The starting design is a 122-residue nanobody that sits across a helix and a neighbouring strand of its target, an RNA polymerase sigma factor 70 region 4 type 2 domain-containing protein from Streptomycetaceae.

Target sequence: MTIPVRLLRELFRNLQAWNALYEIEGKDTITGPDRSEYCIHDIVHLYLTAVNGRGANGKHLLSPRQREAIQLFLIENRPEREVARIMGVSEDNPVASYATQGLVRLNQLIETGVIPGVGDREDEAVAA

Starting nanobody: EVQLVESGGGLVQPGGSLTLSCAASGFTFSDSWMAWYRQAPGKKRELVAGIATNDFLTYMDSVKGRFTISRDNAKNSVYLQMNSLRAEDTAVYYCARLSVHFRRFGNYSFSWGQGTLVTVSS

Numbering runs sequentially along each chain and follows no antibody scheme. The nanobody's CDR1 loop rests on the target helix bearing Ala17, Trp18 and Leu21. CDR2 pairs with the strand at target Thr31, while CDR3 follows the helix and reaches over to target Glu76 and Arg78. The framework adds polar links to target Glu25, Lys27 and Glu37.

Nothing here is measured: the structures are predicted, and each change in binding reflects how the model rates that variant's interface. Every step makes a mutation in the incumbent, the best design so far.

What happens when F102G removes an aromatic side chain from CDR3? The mutation is predicted to strengthen binding. Binder Phe102 lies against target Glu76, whereas the glycine only grazes target Gln16. A nonpolar ring may be a poor partner for that acidic spot, or glycine may let the loop settle more comfortably, though the contacts alone don't explain the gain. F102G is carried forward.

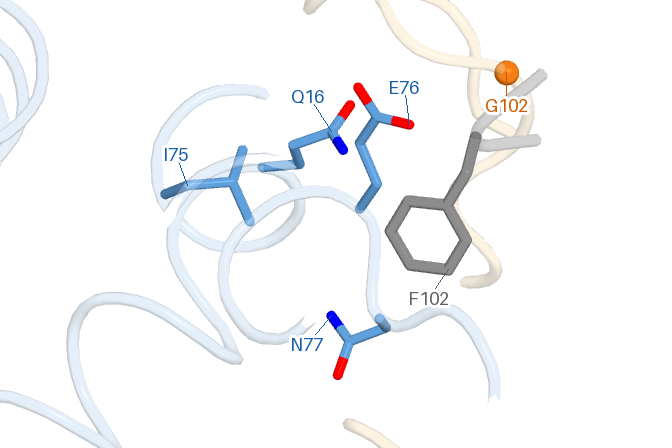
F102G beside target Gln16, Ile75, Glu76 and Asn77, with the old side chain in gray, the new residue in orange and the target's residues in blue. Throughout, dashed lines are the polar contacts of just the one model drawn; a bond that most other predictions lack is treated as absent in the text.

How does L57T, a smaller and more polar residue in CDR2, fare? It comes out level in the prediction, so the incumbent stays. Binder Leu57 touches target Thr31 and shares a backbone-to-backbone hydrogen bond with it. Threonine gives up the packing but keeps the bond, suggesting that the main chain does the useful work here.

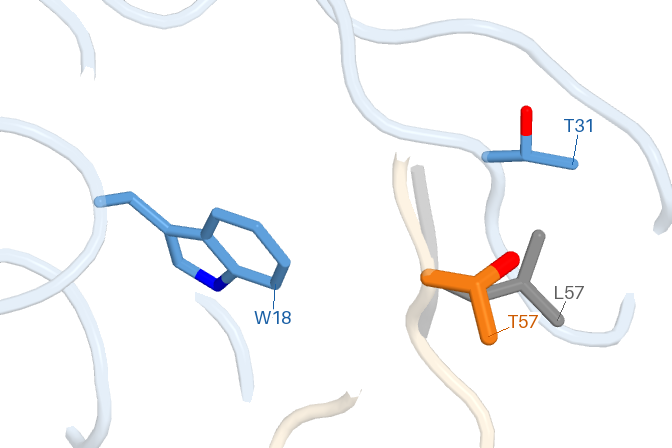
L57T with target Trp18 and Thr31.

What does W33L do in CDR1, where it trades a double ring for a branched chain? This variant comes out ahead in the prediction and becomes the incumbent. Binder Trp33 covers target Ala17, Trp18 and Leu21. Leucine keeps the first two, and binder Thr58 picks up a contact with target Ile30. A less bulky hydrophobic group may cover the helix adequately while letting CDR2 seat better.

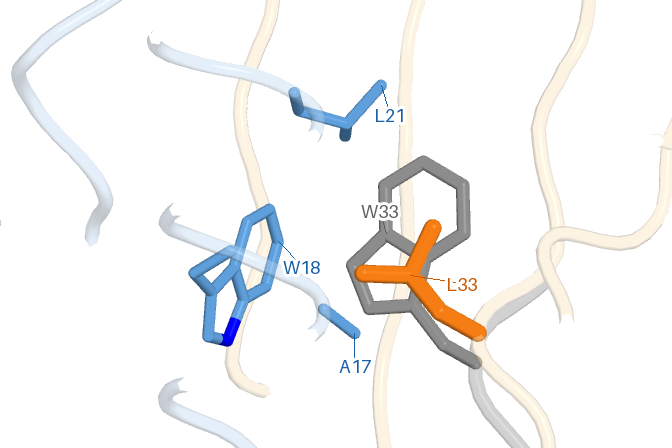
W33L with target Ala17, Trp18 and Leu21.

Does removing a negative charge from CDR2 with D55T matter? Predicted binding hardly moves, and the mutation is left behind. Binder Asp55 only skims target Thr31, Gly32 and Pro33. Threonine rests more fully on Pro33, but binder Asn54 loses its contact with target Glu10, so the two changes may cancel.

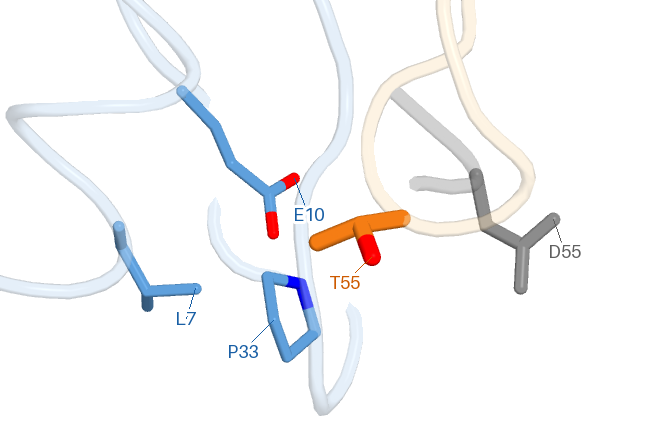
D55T near target Leu7, Glu10 and Pro33.

What if F56I replaces the neighbouring CDR2 ring with an aliphatic side chain? The predicted effect is neutral, and Phe56 stays. The ring occupies a pocket formed by target Leu7, Glu10, Leu11 and Trp18 on the helical side and Ile30, Gly32, Pro33 and Tyr38 on the other. Isoleucine reaches only the helical side. Nearby, binder Asp55 gains contact with target Pro33 and binder Asn54 loses target Glu10. Partial filling by a nonpolar group appears to be enough.

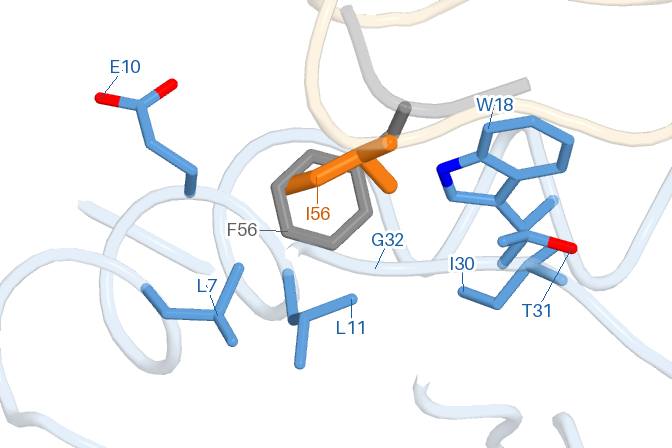
F56I among target residues including Leu7, Leu11, Trp18 and Ile30.

How does the complex respond when T58A trims a threonine in CDR2? Its predicted stability is about the same, leaving the incumbent in place. Binder Thr58 touches target Trp18, Lys27 and Ile30 and hydrogen-bonds to the backbone of Thr29. Alanine retains only Trp18 and Lys27, with some reshuffling around binder Asn54 and Asp55. The hydrogen bond therefore looks dispensable.

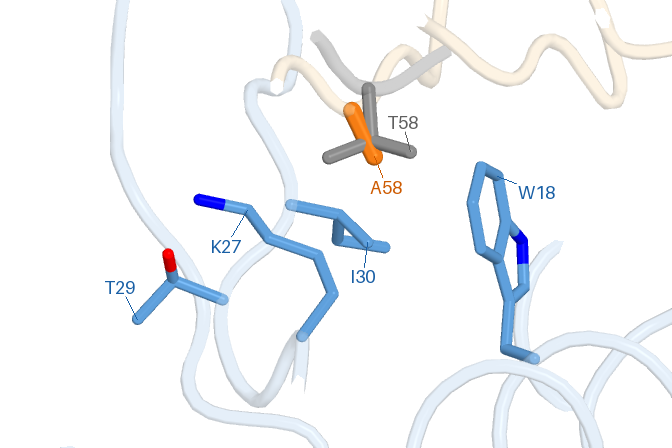
T58A with target Trp18, Lys27, Thr29 and Ile30.

What comes of N54D, which turns a CDR2 amide into an acid? The prediction is a tie, so Asn54 is retained. Both side chains lie against target Glu10. Aspartate adds a salt bridge to target Arg6 but also brings its negative charge close to that of Glu10, and the attraction and repulsion plausibly offset each other.

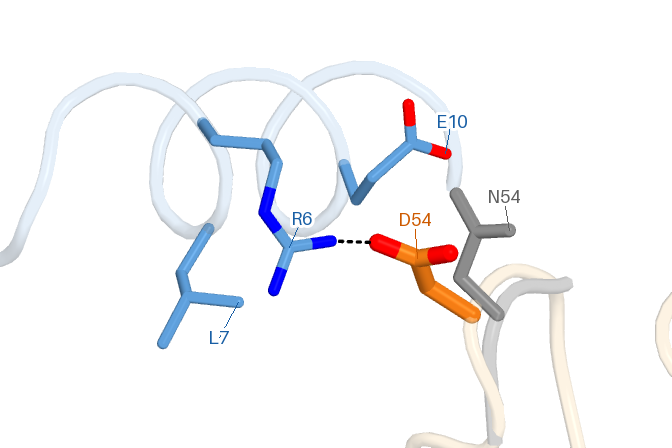
N54D near target Arg6, Leu7 and Glu10.

What does adding a hydroxyl to the CDR2 ring through F56Y do? It is predicted to weaken binding and is dropped. Tyrosine hydrogen-bonds to the backbone of target Leu7 and keeps much of the pocket, but loses the packing that phenylalanine has with target Leu7, Glu10 and Ile30. Since isoleucine sheds contacts without penalty, the likelier cost is fitting a polar group into a largely hydrophobic space.

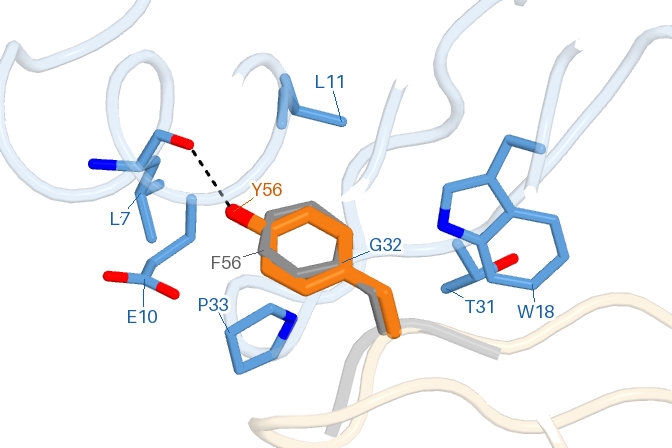
F56Y among target residues including Leu7, Leu11, Trp18 and Pro33.

How does L33F, which puts a ring back into CDR1, compare? It runs even with the incumbent in the prediction, and leucine stays. Phenylalanine adds target Leu21 to the contacts with Ala17 and Trp18, while binder Thr58 lets go of target Ile30. This patch seems to accept either an aliphatic or an aromatic group, with both preferable to the larger tryptophan.

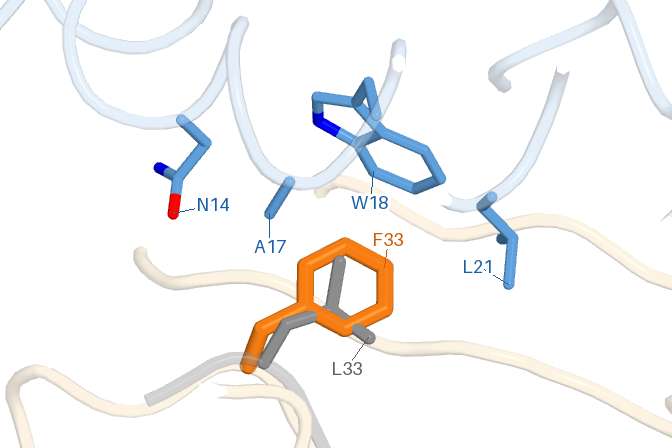
L33F with target Asn14, Ala17, Trp18 and Leu21.

What follows when F56K introduces a positive charge into CDR2? The variant falls far behind in the prediction and is discarded. The nanobody adopts a different pose, with Lys56 outside the pocket that phenylalanine fills and only brushing target Glu23 and Ile24. Burying a charge among nonpolar residues means stripping away its water with little in return, which probably makes the original arrangement too costly.

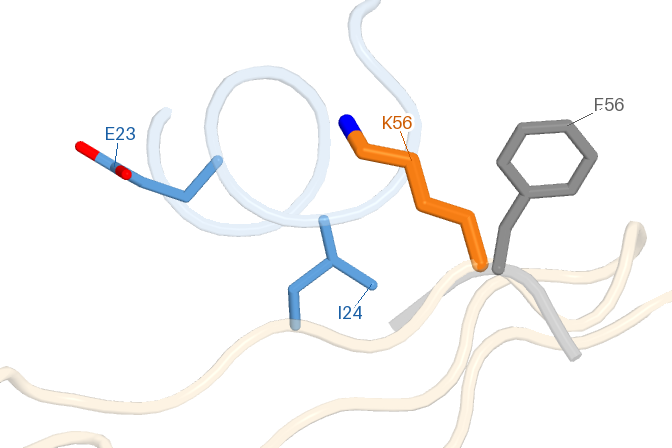
F56K near target Glu23 and Ile24, with the old binder laid onto the new pose.

And what about a negative charge in CDR1, through L33E? This is predicted to destabilize the complex severely, so Leu33 remains. Glutamate still touches target Ala17 but loses Trp18. New hydrogen bonds from binder Asn54 to target Asn14 and the Glu10 backbone do not make up the difference. The likely problem is a carboxylate on a hydrophobic helix face that leucine, phenylalanine and tryptophan can all cover.

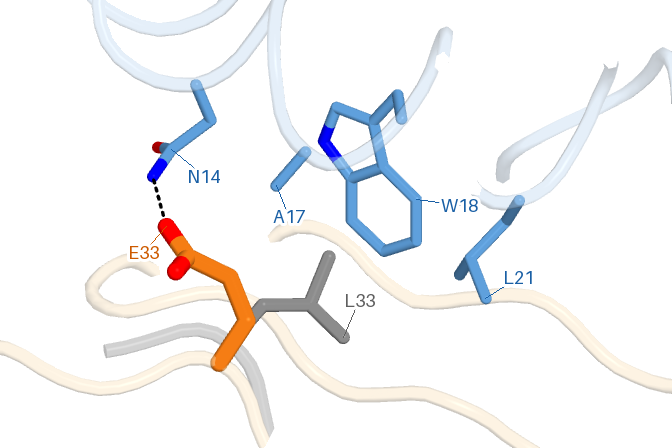
L33E with target Asn14, Ala17, Trp18 and Leu21.

How does an acid fare in CDR2 with T58D? The predicted effect is strongly negative, and the incumbent holds. Aspartate keeps target Trp18 and forms a salt bridge with Lys27, but loses the Ile30 contact and the bond to Thr29. Binder Asp31 also gains a salt bridge with target Arg13. Alanine loses the same Ile30 and Thr29 interactions harmlessly, which points to the charge beside Trp18 as the trouble. A salt bridge need not repay the cost of partly burying an acid.

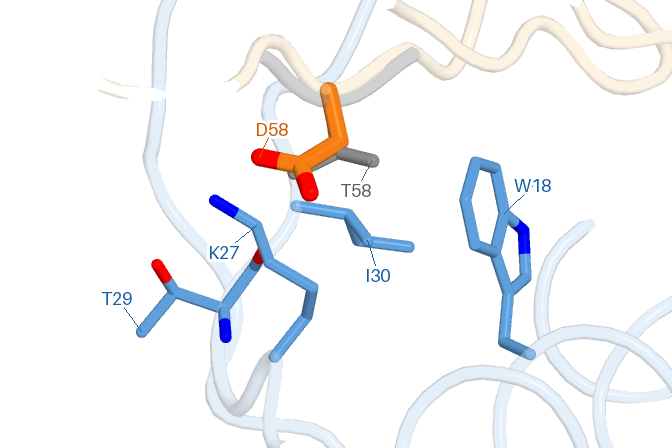
T58D with target Trp18, Lys27, Thr29 and Ile30.

What changes when T53Y places a large aromatic residue in CDR2? Very little changes in predicted binding, and the mutation is not kept. Binder Thr53 hydrogen-bonds to target Glu10 and Asn14, whereas tyrosine finds no consistent partner. Those bonds may bring little net benefit, since water can satisfy the same groups.

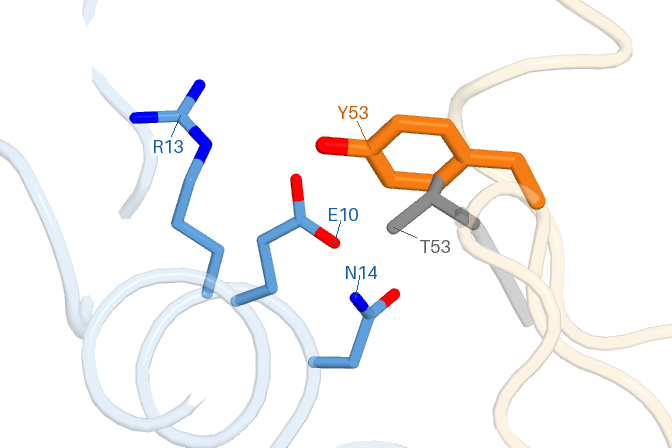
T53Y near target Glu10, Arg13 and Asn14.

Does swapping a CDR3 ring for a branched chain with F110I make a difference? The two designs are predicted to bind about equally, so Phe110 stays. Either side chain leans on target Ile24, suggesting that this spot is content with a hydrophobic partner of either shape.

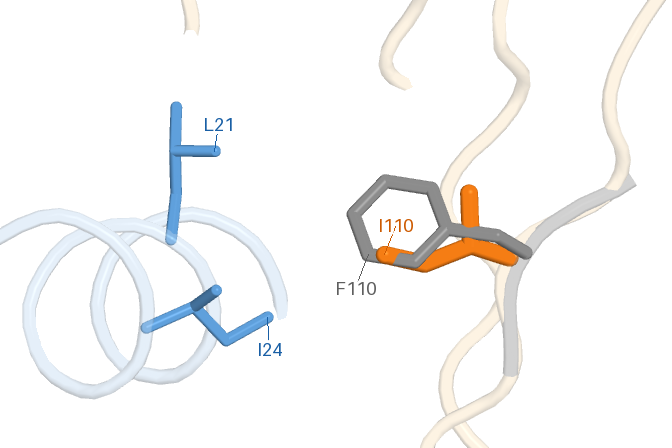
F110I with target Leu21 and Ile24.

What is the effect of R103K, an exchange of basic residues in CDR3? The prediction is essentially unchanged, as is the incumbent. Binder Arg103 touches target Glu76 and Arg78, sitting close to the latter's positive charge. Lysine keeps only Glu76, and binder Phe56 loses its contact with target Trp18. Any relief from repulsion may be balanced by the lost packing.

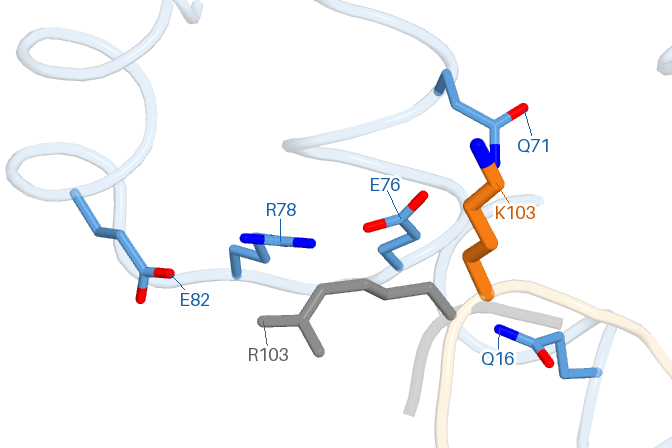
R103K among target residues including Glu76, Arg78 and Glu82.

What happens when N54G removes a CDR2 side chain altogether? This step is predicted to stabilize the complex, and the variant becomes the incumbent. Binder Asn54 rests against target Glu10, while glycine makes only glancing contact with Glu10 and Pro33. Elsewhere, binder Asp31 gains a salt bridge with target Arg13. Glycine may ease the turn of the loop or relieve crowding near Glu10 in a way that neither asparagine nor aspartate can.

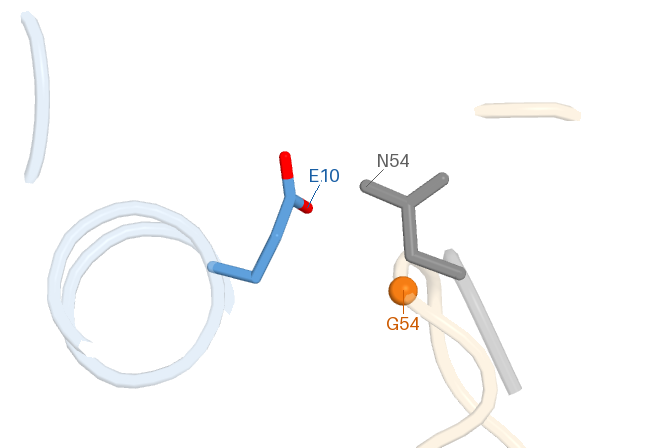
N54G beside target Glu10.

How does D31Y, an aromatic in place of an acid in CDR1, turn out? It comes out neither ahead nor behind in the prediction, so Asp31 stays. The salt bridge to target Arg13 disappears, and tyrosine makes no lasting contact in its place. That argues against the bridge being the main reason for the gain from N54G.

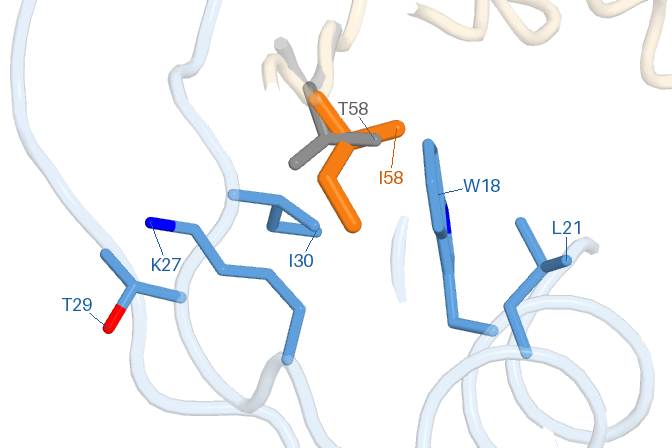
T58I with target Trp18, Leu21, Lys27, Thr29 and Ile30.



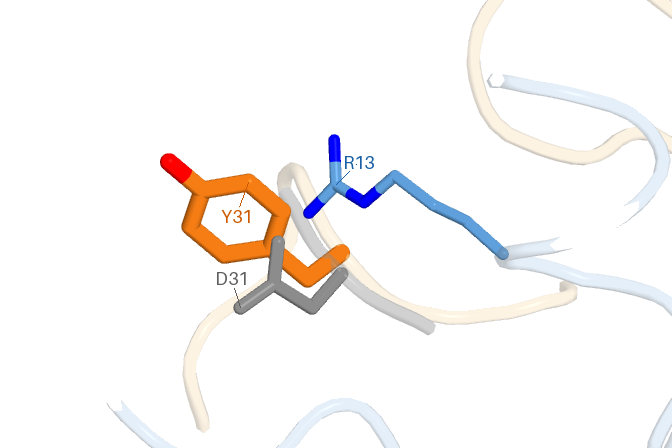
D31Y beside target Arg13.

One comparison belongs just before D31Y, against the same incumbent: how does the nonpolar swap T58I fare in CDR2? Its predicted effect is neutral, and Thr58 stays. Isoleucine keeps target Trp18, Lys27 and Ile30 but gives up the bond to Thr29. Binder Met60 gains contact with Lys27, while binder Tyr59 loses its backbone hydrogen bond to it. As with alanine, the hydroxyl appears optional.

The best design overall carries W33L, N54G and F102G. It comes out far ahead of the start in the prediction, with a confidently modelled interface.

Final nanobody: EVQLVESGGGLVQPGGSLTLSCAASGFTFSDSLMAWYRQAPGKKRELVAGIATGDFLTYMDSVKGRFTISRDNAKNSVYLQMNSLRAEDTAVYYCARLSVHGRRFGNYSFSWGQGTLVTVSS

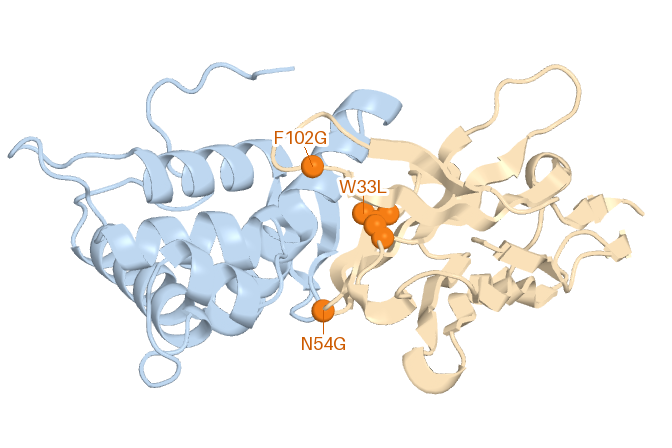
The whole final complex, with the target in pale blue, the binder in pale orange and the side chains that differ from the start as orange spheres.

The predictions favor a binder that covers the hydrophobic surface around target Trp18 with uncharged side chains. Binder position 56 does best with a fully nonpolar group such as phenylalanine or isoleucine, position 33 with leucine or phenylalanine, and position 58 accepts threonine, alanine or isoleucine. Beside this core, the backbone of binder residue 57 pairs with target Thr31. The final model also has binder Phe105 against target Leu15, Gln16, Asn19, Tyr47 and Ile75, and framework Tyr37, Asp61 and Lys64 linked to target Glu25, Lys27 and Glu37, though no step tests their importance.

In the surrounding loops, the predictions favor glycine at binder positions 54 and 102 and are indifferent to the substitutions tried at 31, 53, 55, 57, 103 and 110. They disfavor a hydroxyl on the ring at 56 and, above all, charge in the core: lysine at 56, glutamate at 33 or aspartate at 58, even where a salt bridge is on offer.